# Side-chain replacements in a minibinder against a UspA domain-containing protein

The target is a UspA domain-containing protein from Desulfatiglans.

Target sequence: MLHRILVIFENRKVHRPAVVYARELALRMDAEVTFLMIAEMAFAGTSLLGSNRHRIRRIEEEMGAVLGAFAADFLKDGISAGVALRVGDAAQELLKFLAERPPFQTVLWGSSAALPESGPGRRAHWIIRVAGNLECPLMAVAGRSASAQPAGKTETT

Starting binder sequence: GYQKYLAEIRPLMEIFVRDGLYTQDVSDRLEDIADEAFIKMKSVEEEYEDSLSPEELDRMYKPIFEDAEAKIIAIYDEAKRAQ

All structures and changes in binding come from a model's assessment of each variant's interface, not from measurement.

(1) Q24→D + E31→D, both in binder helix 2, is computed to be favorable relative to the starting design. Position 24 gives up its hydrogen bond and packing with target H54. The shorter D31 still lies against target R55 but trades a backbone hydrogen bond for a salt bridge, which may outweigh that loss and the loss of binder D32's bridge to the same arginine. This candidate becomes the incumbent.

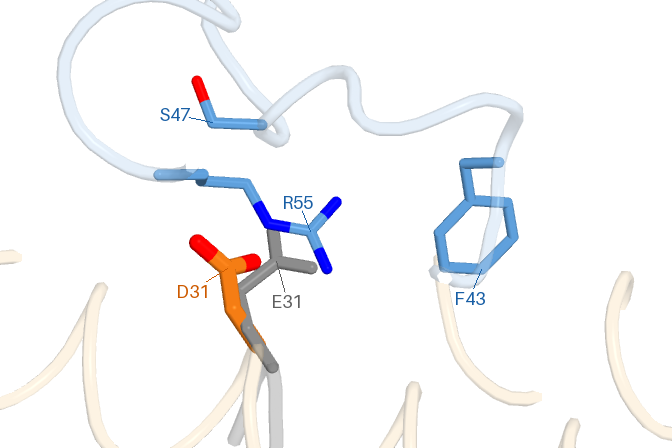
E31→D near target F43, S47 and R55, with the old side chain in gray, the new one in orange and target residues in blue. Throughout, dashed lines are the polar contacts of just the one model drawn; a bond that most other predictions lack is treated as absent in the text.

(2) With S27→E + S43→R in helix 2, predicted affinity is much higher. Neither serine has a steady target contact. R43 forms salt bridges with target E10 and E40, whereas E27 only grazes target S47, L49, G50 and H54. Charge pairing at 43 is the likelier cause, although the replacements are not tested separately. Both join the incumbent.

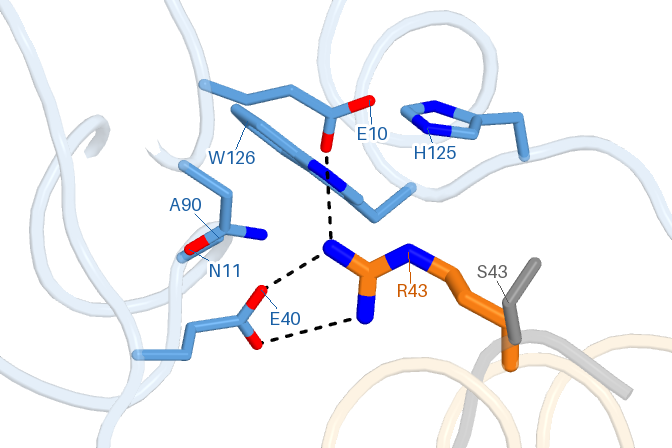
S43→R with target E10, N11, E40 and W126.

(3) D31→P + F38→L is computed to be strongly unfavorable, and no reliable complex emerges. In the incumbent, D31 bonds to target S47 and R55, while F38 rests against target E40, M41 and A42. Proline may distort helix 2, and leucine offers less surface than the ring. Neither is kept.

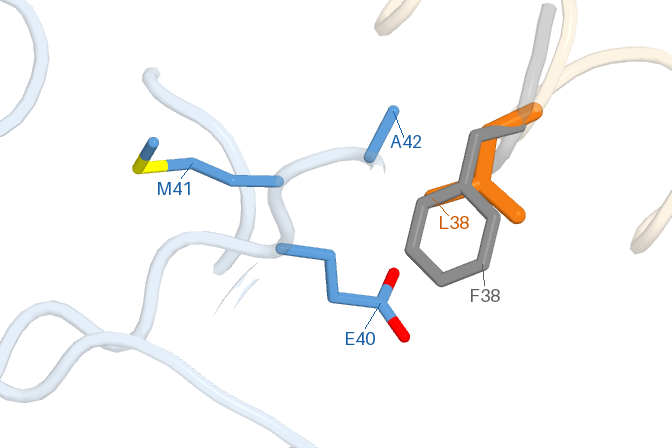
F38→L beside target E40, M41 and A42.

(4) Predicted affinity is far lower for R10→A + I39→F, and the binder's placement becomes uncertain. Alanine cannot reproduce the hydrogen bonds from R10, in helix 1, to target T46, or its reach to target F43 and L48. Phenylalanine may also crowd the space I39 fills beside target N11 and E40. The incumbent stands.

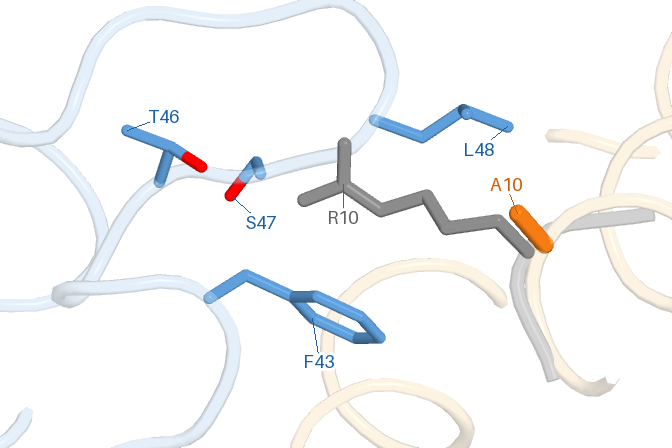
R10→A, overlaid on the earlier design's pose, with target F43, T46, S47 and L48.

(5) D28→E + D32→K gives much lower predicted affinity and is discarded. Both helix 2 aspartates form salt bridges with target R58, and D28 also hydrogen-bonds to target H54. E28 instead sits near the like-charged target E62. New bridges from binder K32 to target E62 and from binder E27 to target R58 apparently do not compensate.

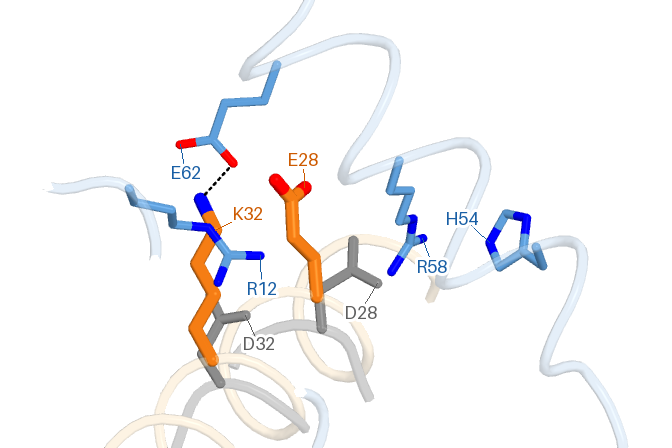
D28→E + D32→K with target R12, H54, R58 and E62.

(6) The helix 2 pair D35→E + K42→R is computed to be highly unfavorable, leaving no dependable binding geometry. In the incumbent, which is retained, D35 touches target M41, hydrogen-bonds to the target A42 backbone and pairs with target R55, while K42 bridges target E40 and D89. Both replacements preserve charge, suggesting that length or shape matters at one or both sites.

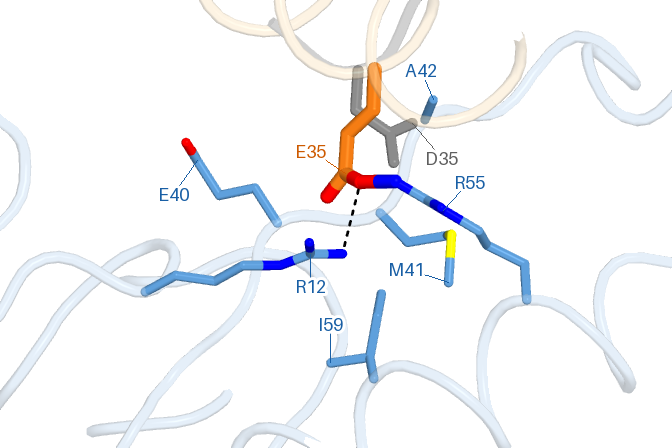
D35→E near target R12, M41, A42 and R55.

(7) For F38→W + E49→D, predicted affinity is far lower, and the complex is too uncertain to assign new contacts. Tryptophan may be too bulky for the surface formed by target E40, M41 and A42. Shortening E49, in a binder loop, could also cost its salt bridge with target R123. The candidate is dropped.

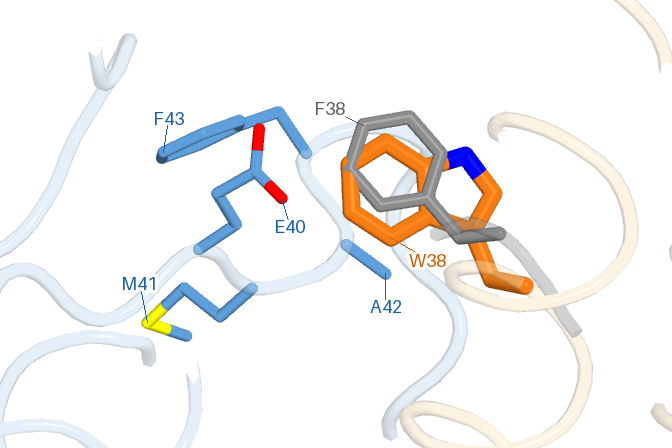
F38→W beside target E40, M41, A42 and F43.

(8) D32→T + R43→Y is computed to be strongly unfavorable and is not adopted. T32 loses the salt bridge to target R58. Y43 hydrogen-bonds to target E10 and W126 and packs against the latter, but the bridges to target E10 and E40 are gone. Neutral contacts seem a poor exchange for these charge pairs.

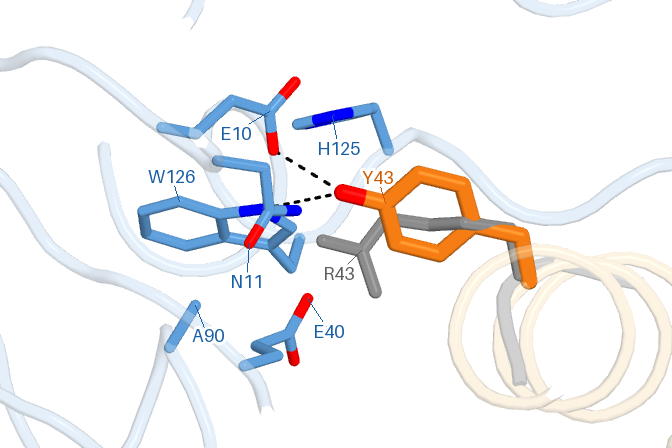
R43→Y with target E10, E40, H125 and W126.

(9) Much lower predicted affinity follows L6→E + D35→E, so the incumbent remains. In helix 1, E6 contacts target F43 as leucine does, though a charge is less suited to an aromatic face. E35 keeps the bridge to target R55 and adds one to target R12, but loses target M41 and the A42 backbone. Aspartate's close fit may matter more than an extra ion pair.

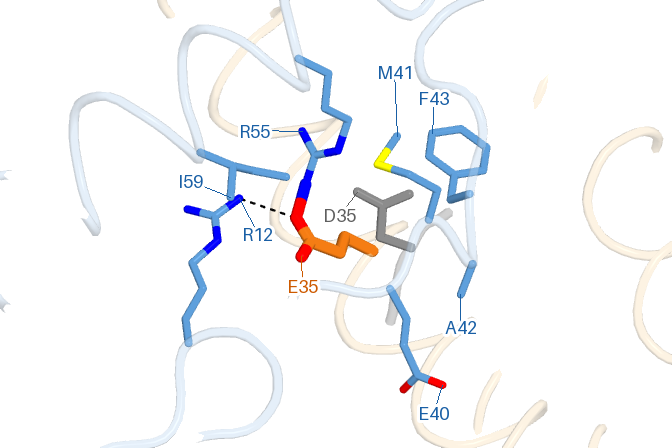
D35→E with target R12, M41, A42, F43 and R55.

(10) D35→H + E49→V is computed to be very unfavorable, with no trustworthy docking arrangement. The replacements remove the acids that pair with target R55 and R123, respectively, and lost charge complementarity is a plausible cause. Both are rejected.

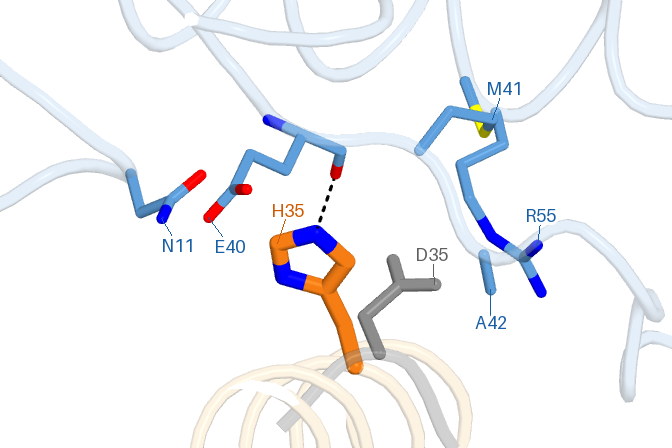
D35→H near target M41, A42 and R55.

(11) Predicted affinity is far lower with D28→W + D35→I, and the model cannot place the binder confidently. Hydrophobic side chains replace the aspartates facing target R58 and R55, probably depriving this basic patch of its partners. The incumbent is unchanged.

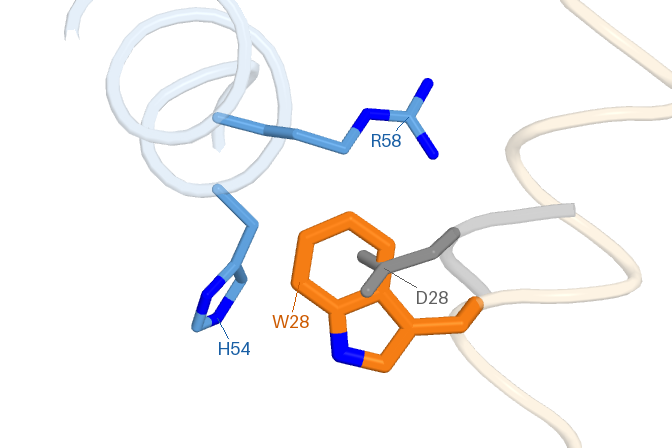
D28→W beside target H54 and R58.

(12) R10→Q + R43→G is computed to be strongly unfavorable and is set aside. Q10 still touches target L48 but loses the contact with target F43 and the hydrogen bonds to target T46. G43 forfeits the bridges to target E10 and E40 and may loosen helix 2. Either replacement could explain the decline.

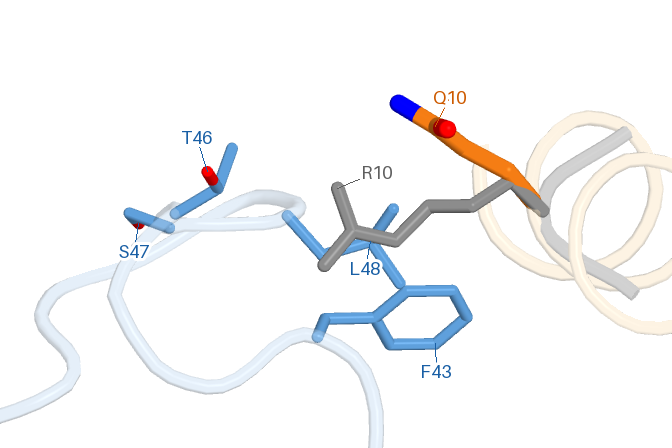
R10→Q with target F43, T46, S47 and L48.

(13) The candidate E14→Y + D35→W has much lower predicted affinity and no well-defined binding mode. E14, in helix 1, lies against target L48, a contact tyrosine could in principle supply. A large neutral ring in place of D35, between target A42 and R55, seems harder to accommodate. Neither replacement is retained.

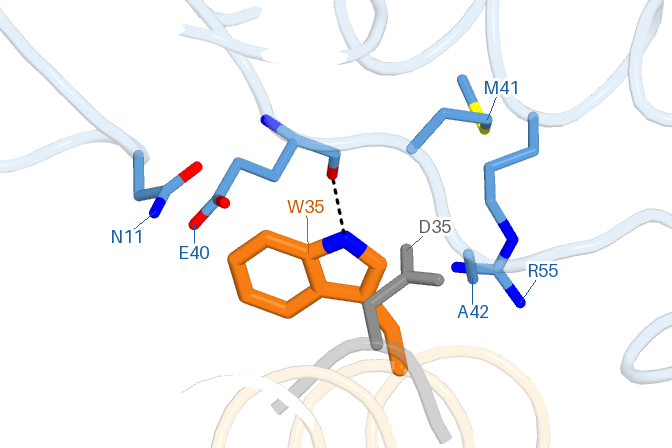
D35→W near target M41, A42 and R55.

(14) E27→F + D35→L is computed to be highly unfavorable, and its placement on the target is unresolved. E27 has only marginal contacts, which say little about the effect of phenylalanine. Leucine resembles aspartate in shape but cannot make its polar bonds to target A42 and R55, a likelier source of the loss. The incumbent stays.

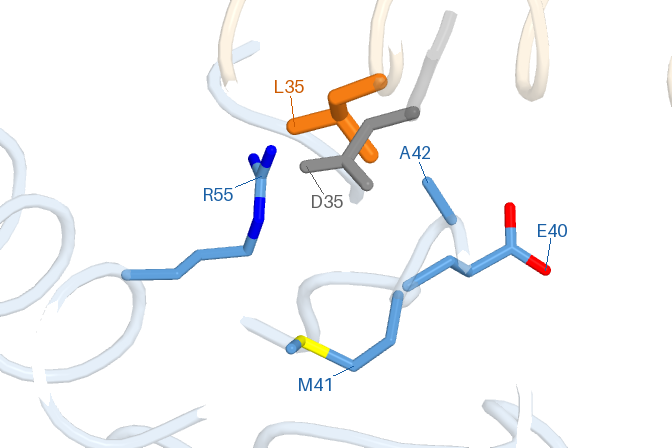
D35→L with target E40, M41, A42 and R55.

(15) Predicted affinity is lower for D31→E + E45→K, both in helix 2, and neither is carried forward. E31 still packs against target R55 but lacks the salt bridge to it and the hydrogen bond to target S47. K45 loses a faint contact with target R123. Together with candidate 1, this suggests that the shorter acid fits position 31 better, though neither comparison isolates it.

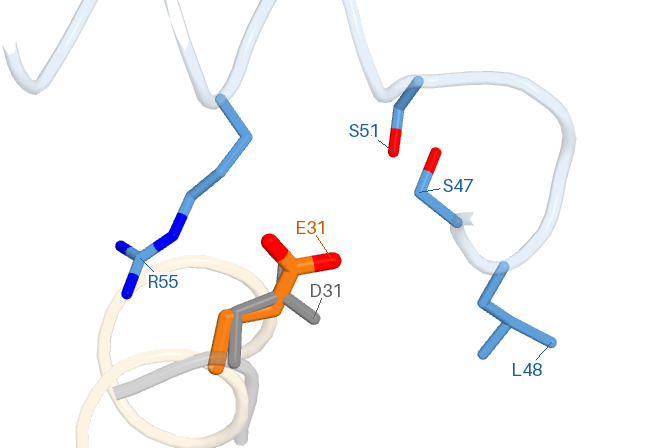
D31→E near target S47, L48, S51 and R55.

(16) Y22→N + R43→S is computed to be strongly unfavorable and is rejected. Y22, in a binder loop, covers target L48 and L49, whereas the smaller N22 merely brushes L49. S43 has no lasting contact to replace the bridges to target E10 and E40. Lost hydrophobic packing and lost charge pairing may both contribute.

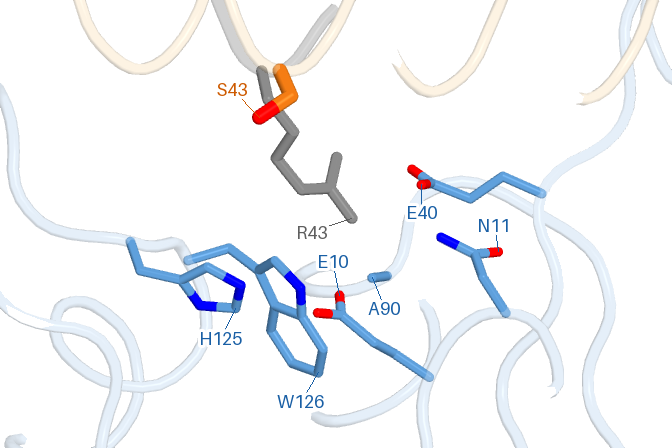
R43→S with target E10, N11, E40 and W126.

The best design overall is candidate 2, carrying Q24→D + S27→E + E31→D + S43→R. Its interface is modelled with confidence, and its predicted affinity is far higher than that of the starting binder.

Final binder sequence: GYQKYLAEIRPLMEIFVRDGLYTDDVEDRLDDIADEAFIKMKRVEEEYEDSLSPEELDRMYKPIFEDAEAKIIAIYDEAKRAQ

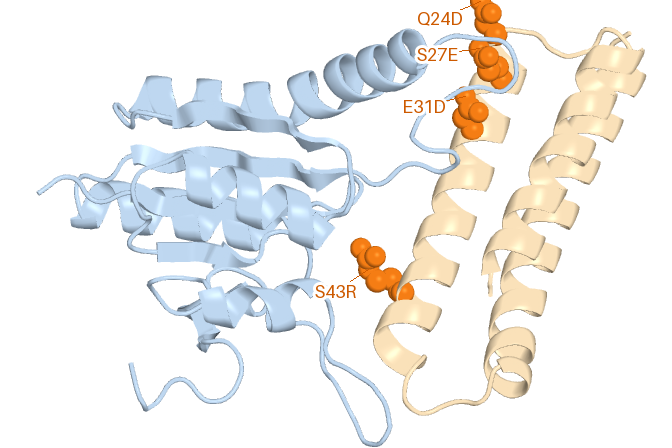
The whole final complex, with the target in pale blue, the binder in pale orange and side chains that differ from the start as orange spheres.

The predictions favor a helix 2 whose charges complement the target's, although the paired replacements make each single-site preference an inference. Aspartates at binder positions 28, 31, 32 and 35 serve the patch around target H54, R55 and R58, with D35 also reaching the target A42 backbone. Farther along, binder K42 and R43 meet the acidic group of target E10, E40 and D89, and acids at binder 47, 49 and 50 pair with target R122 and R123.

The predictions also favor close packing along the target loop from E40 to L49. Binder F38 covers its start, hydrophobic binder L6, I9, V17 and Y22 meet target F43, L48 and L49, and binder R10 hydrogen-bonds to target T46. Changes to avoid, on this computed evidence, are lengthening the interface aspartates or removing their charge, giving up arginine at binder 10 or 43, resizing binder F38, shrinking binder Y22 and placing proline within helix 2.